# Designing a minibinder against ribonuclease VapC

Our target was the bacterial ribonuclease VapC.

Target sequence: MILVDANLLLYAEDTLSEHHEAARTWWDAQLSGSDPVGLCWPVLSAFIRIGTNARLHQRPLTLAEAIARVQSWLDQPCVRLLHPSEKHWTIFQQMLRSGNAVGNLVSDAHLAALAIEHNCCLYSTDTDFARFRGLKWKNPVAG

Starting binder sequence: MSQEQLFNMMFRRVVRDRFEEKLRKQGYSGDEPFDRKDYKKFVKEKMSDEKFMKELRKEFDELGL

Here is the predicted structure of the unmutated complex.
């Protein structure tokens, strides 16, 4: 099972990104594949917040477009919405410590904990995920 | 998303706007293709511009992303 970070989703939707074609091809392959695809609310919230931001995009998504994208993913049979379990705080503490995750890195530690508790490989372009002991992390658009 | 990835997105957004404005002042209509070598050179110049980068980082921090 995989867990997908917001950066891949943003690149897949941003035709002006240098990573667009690779991210789009990869994301389409995951959605059409046989393996379960994990999403979570922190990632979906970040996708909407960042994807609609005119200061970050020459052509930002409208709110309606962002909502429609999220809905289309949640409608896919292979997509699983992952939630914190009762063990989340224990695993989250382990990620915070092993990654020395302070400030803005705390959200990365949270996503790493979700991936571990659900036995996922985390897919992200963010090299900060190399900090977390026990996390399986891959960058599908390396380059 | 890392803070550096978000900053890079903002940098590219802002630099693209300034490059397009520069082209308009030179008489380009905005519908014409531009030389990508000229754009890449402009990006490198802005990356090396310490005043520009300091002001952009300050604006980025104020966004609270």

Every structure and outcome you will meet here was predicted by computation, and none was measured.

## Along the binder's first helix

We began with Q to L at position 3 of the binder, and what it produced was essentially unaltered predicted binding. Glutamine had rested against the target's N104, and leucine did the same, which suggested that this contact did not need an amide. Some contacts shifted farther along the helix, with no net benefit, so we kept the starting design.

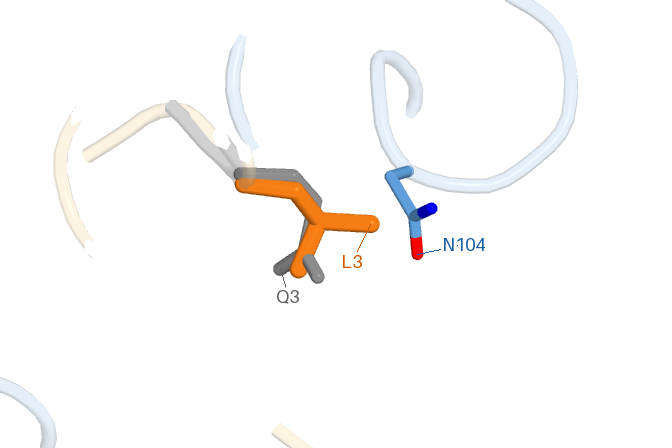
Q to L at position 3 beside target N104, with the old side chain in gray, the new one in orange and the target's residues in blue. Each close-up shows one of several predicted models, with close polar atoms joined by dashes; the text follows the consensus of the predictions, so the two can differ.

In the variant with R to L at position 16 and E to Q at position 20, predicted recognition of VapC was about equal to that of the starting design. Both positions only grazed the target's Q58, before and after, so their charges apparently mattered little. Neither substitution was kept.

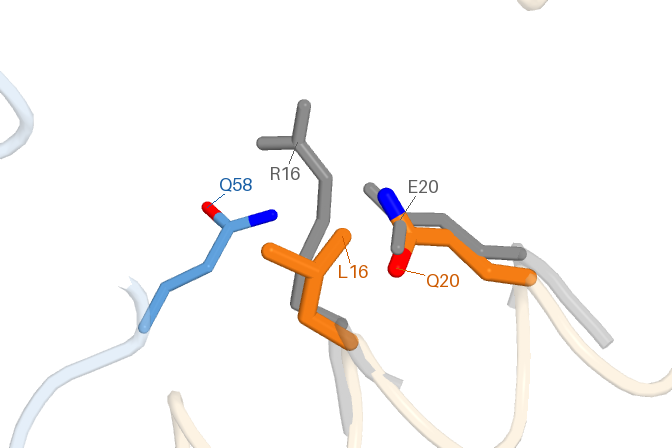
R to L at position 16 and E to Q at position 20, with target Q58.

With M to F at position 10, binding was predicted to be enhanced. Methionine had lain against the target's R55 and L56, whereas phenylalanine settled on L56. A rigid, flat ring may have covered that leucine better than a flexible chain, though the contacts alone did not explain the gain. This became the best design so far.

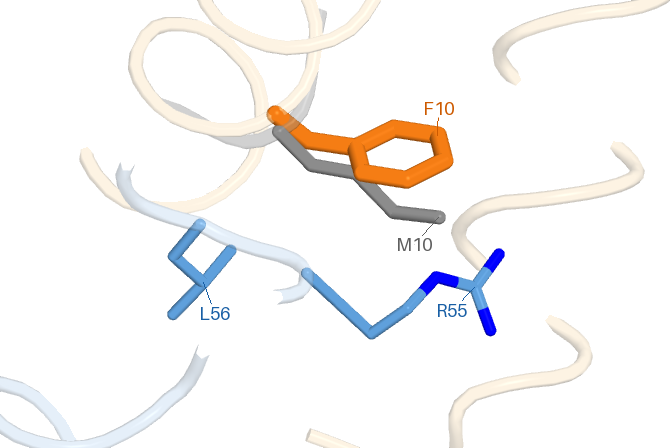
M to F at position 10, with target R55 and L56.

On that background, E to Q at position 20 spared the computed affinity. The binder's E20 now formed a hydrogen bond to the target's Q58, and glutamine formed one too. Acid or amide could evidently serve, and E20 stayed.

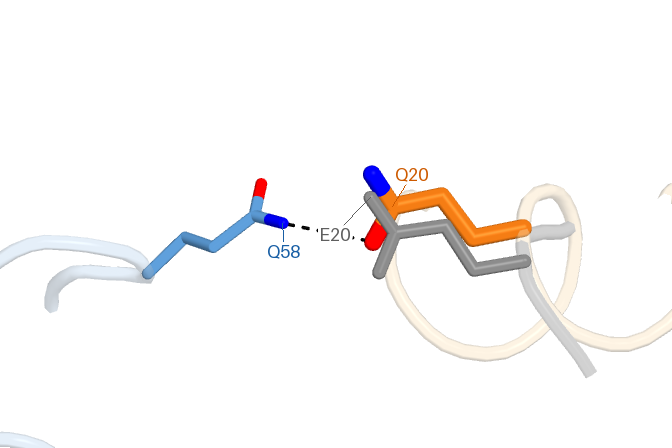
E to Q at position 20, with target Q58.

## The binder's N-terminal end

The variant with L to R at position 6 showed greatly reduced binding in the prediction. Leucine had nestled against the target's I50, but with arginine the binder could not be placed reliably, so we had no new contacts to trust. A long, charged side chain was probably a poor match for this hydrophobic spot, and we kept leucine.

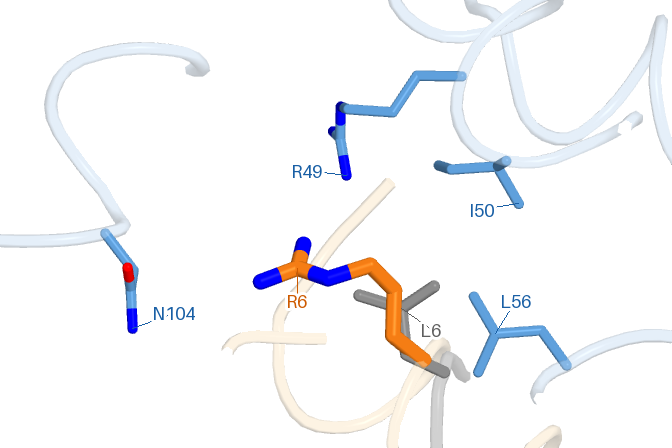
L to R at position 6, with target R49, I50, L56 and N104.

What Y in place of Q at position 3 produced was much the same modelled binding. Glutamine had leaned on the target's N104, while tyrosine merely brushed it. As with leucine earlier, the position seemed tolerant, and Q3 remained in the binder.

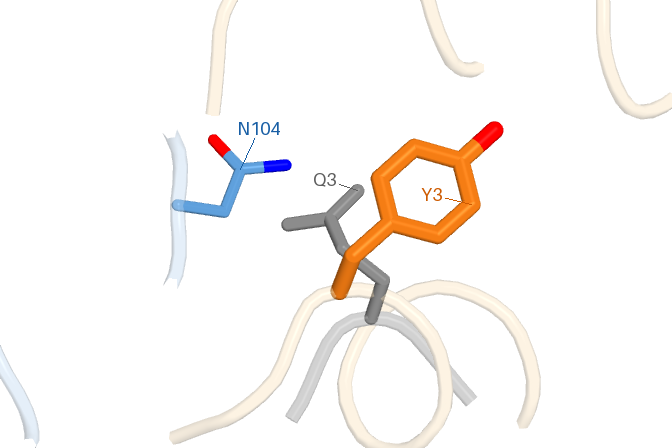
Q to Y at position 3, with target N104.

In the variant with M to H at position 1, predicted recognition was poorer than in the best design so far. Methionine had tucked against the target's N7, L10 and I50. Histidine made only glancing contacts, with target D5, N7 and D108 among others, and a new backbone hydrogen bond from binder S2 to target D126 did not compensate. The likely cost was the lost hydrophobic packing, and methionine stayed.

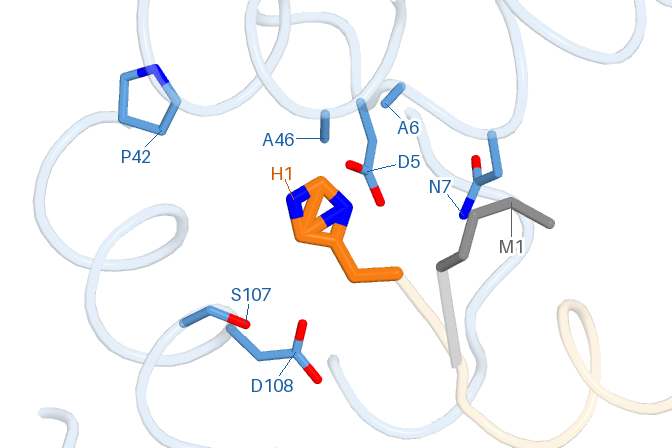
M to H at position 1, with target residues including D5, A6, N7 and D108.

## Facing the target's loop from R55 to Q58

With R to F at position 16, binding was predicted to be maintained. The ring lay against the target's Q58, which arginine had hardly reached, but the binder's E20 lost its hydrogen bond to that same residue. One contact may simply have offset the other, and we did not adopt the substitution.

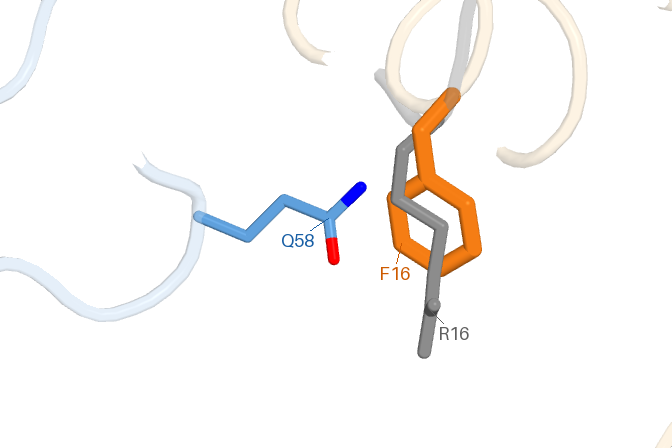
R to F at position 16, with target Q58.

Combining F to M at position 10 with R to L at position 18 compromised the computed affinity. Methionine only skimmed the target's R55 and L56, where phenylalanine had sat against L56, and the binder's Q5 lost a hydrogen bond to the backbone of target T125. Position 18 had no lasting target contact either way. Given the earlier result at position 10, losing the ring was the likelier cause, though position 18 could have contributed. We dropped both substitutions.

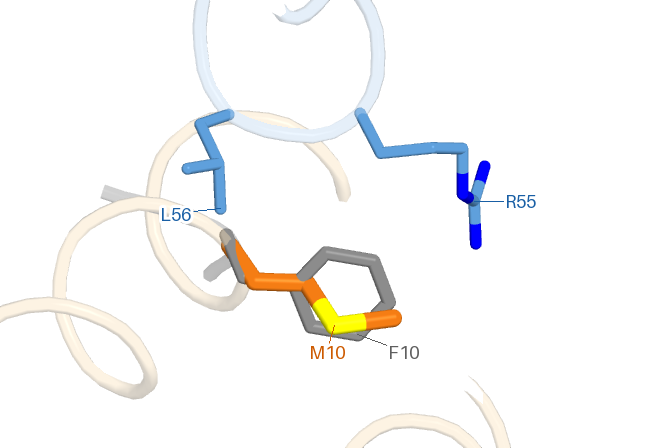
F to M at position 10, with target R55 and L56.

The variant with E to D at position 20 showed practically unchanged predicted binding. Aspartate, one carbon shorter, gave up the hydrogen bond to the target's Q58 and scarcely touched it. That bond therefore seemed to be worth little, and we stayed with glutamate.

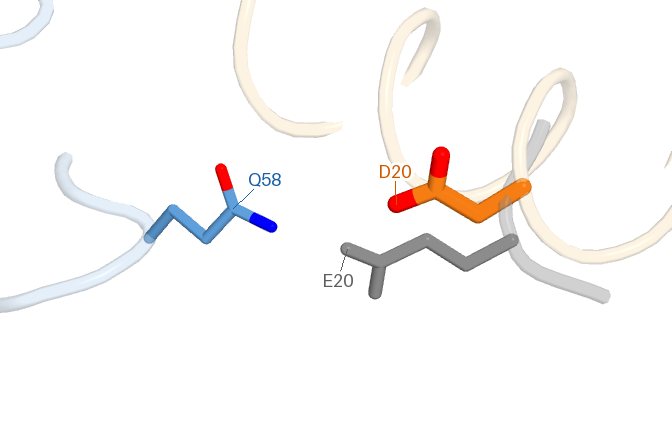
E to D at position 20, with target Q58.

## The target's polar patch at N7 and its loop around L56

What Q to E at position 5 produced was tighter predicted binding. Glutamine had hydrogen-bonded to the target's N7 and T125, including the T125 backbone. Glutamate lost the backbone bond, but kept both partners and added a bond to target Y11. A carboxylate is a strong hydrogen-bond acceptor, which plausibly outweighed the nearby negative charge of target D126. We carried E5 forward with F10 as the best design so far.

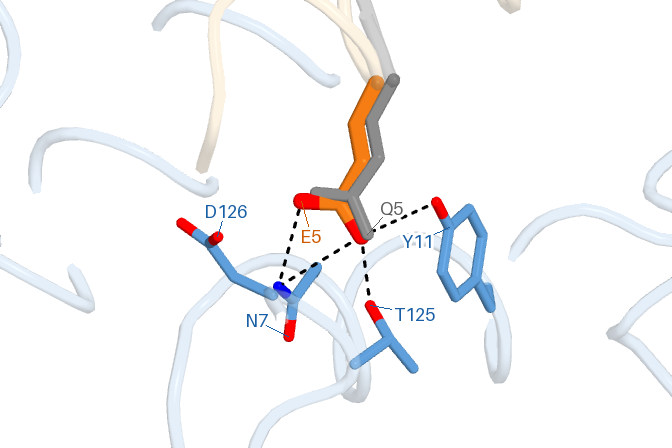
Q to E at position 5, with target N7, Y11, T125 and D126.

In the variant with F to Y at position 10, modelled recognition roughly matched the best design so far. There, phenylalanine lay against both R55 and L56 of the target. Tyrosine touched them only lightly, and binder E59 lost its salt bridge to R55, while binder M9 gained contact with target H57. The extra hydroxyl seemed tolerable but unhelpful, so we kept phenylalanine.

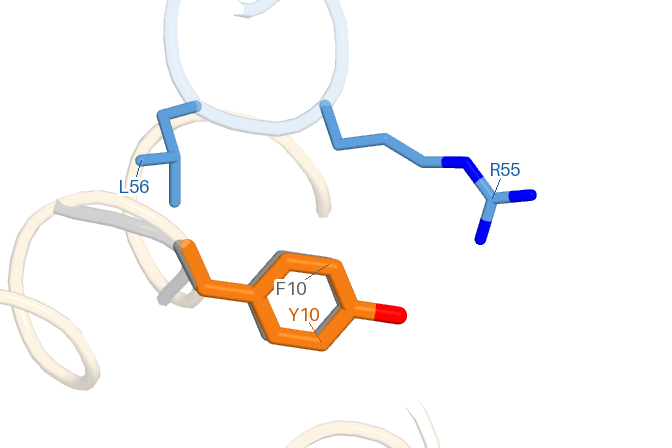
F to Y at position 10, with target R55 and L56.

With F to D at position 10, binding was predicted to be sharply reduced. Aspartate formed a salt bridge with the target's R55 but lost contact with L56, and the binder's R13 traded its hydrogen bonds to the backbone of target A54 and H57 for one to that of R55. A charge pair was apparently no replacement for nonpolar bulk here, and we discarded the variant.

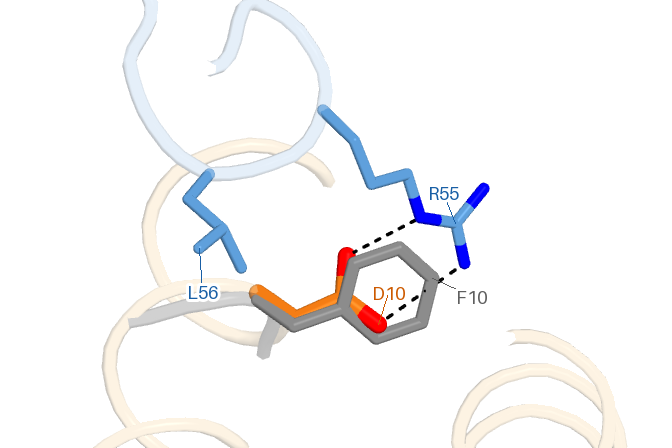
F to D at position 10, with target R55 and L56.

Pairing E to Q at position 20 with E to I at position 32 left the computed affinity about where it was. Position 20 lost its hydrogen bond to target Q58, and position 32, in a binder loop, had no consistent contact before or after. A salt bridge appeared between binder D31 and target R59 without any overall gain, and the pair was not kept.

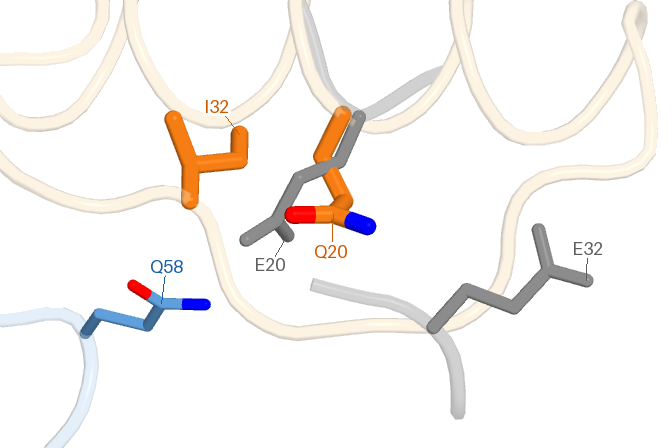
E to Q at position 20 and E to I at position 32, with target Q58.

The variant with E to N at position 5 showed far weaker predicted binding. Glutamate's hydrogen bonds to the target's N7, Y11 and T125 all disappeared, leaving faint contact with N7, T125 and D126. Since neutral glutamine had also made hydrogen bonds here, asparagine was probably too short, besides lacking the charge. Glutamate stayed.

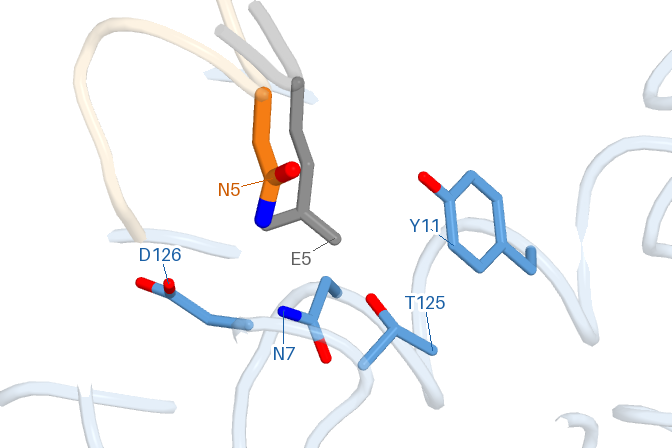
E to N at position 5, with target N7, Y11, T125 and D126.

What R to E at position 13 produced was weaker modelled binding. Arginine had hydrogen-bonded to the backbone of the target's A54 and H57. Glutamate still lay along target L56, H57 and Q58, but bonded to the Q58 backbone instead. Arginine can donate hydrogen bonds to backbone carbonyls and glutamate cannot, which likely explained the loss. We retained arginine.

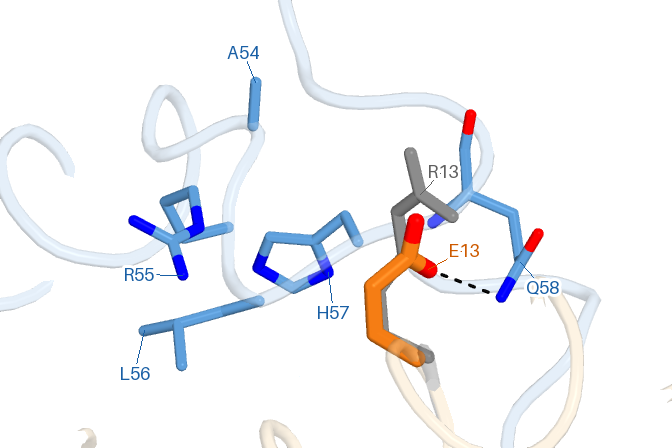
R to E at position 13, with target A54 through Q58.

## Around the target's I50 and Q58

In the variant with L to I at position 6 and E to Q at position 20, predicted recognition improved over the best design so far. Isoleucine kept leucine's contact with target I50 and also reached L56, while glutamine preserved the hydrogen bond to target Q58. The binder's M1 also gained backbone hydrogen bonds to target D5 and D108, and contact with A6.

Because the substitution at position 20 had been neutral on its own earlier, isoleucine's branched shape was a plausible explanation, but it was never tested alone. We kept both.

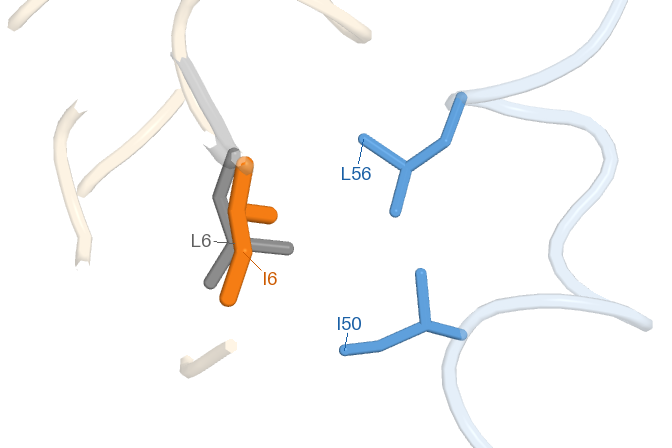
L to I at position 6, with target I50 and L56.

## The interface as a whole

That variant was the best overall, with far better predicted binding than the start. It carried Q to E at position 5, L to I at position 6, M to F at position 10 and E to Q at position 20.

Final binder sequence: MSQEEIFNMFFRRVVRDRFQEKLRKQGYSGDEPFDRKDYKKFVKEKMSDEKFMKELRKEFDELGL

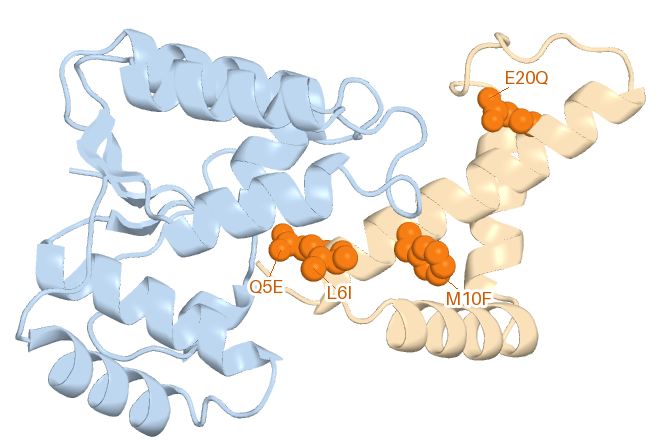
The final complex, with VapC in pale blue, the binder in pale orange and the side chains that differ from the start as orange spheres.

So what did VapC want from a binder? The predictions favored nonpolar side chains over its L10, I50 and L56: methionine at binder position 1, a branched aliphatic residue such as isoleucine at 6, and an aromatic ring at 10. Around those, they favored polar side chains with enough reach: glutamate at 5 for the target's N7 and T125, and arginine at 13 for the backbone of its A54 and H57. The binder's M9, R12, E59, L63 and L65 also met the target but were never varied, while positions 3, 16 and 20 seemed indifferent to the substitutions tried.

The predictions argued most strongly against putting a charge on the hydrophobic contacts, as with arginine at 6 or aspartate at 10, and against shortening position 5 to asparagine. They also disfavored histidine at 1 and reversing the charge at 13.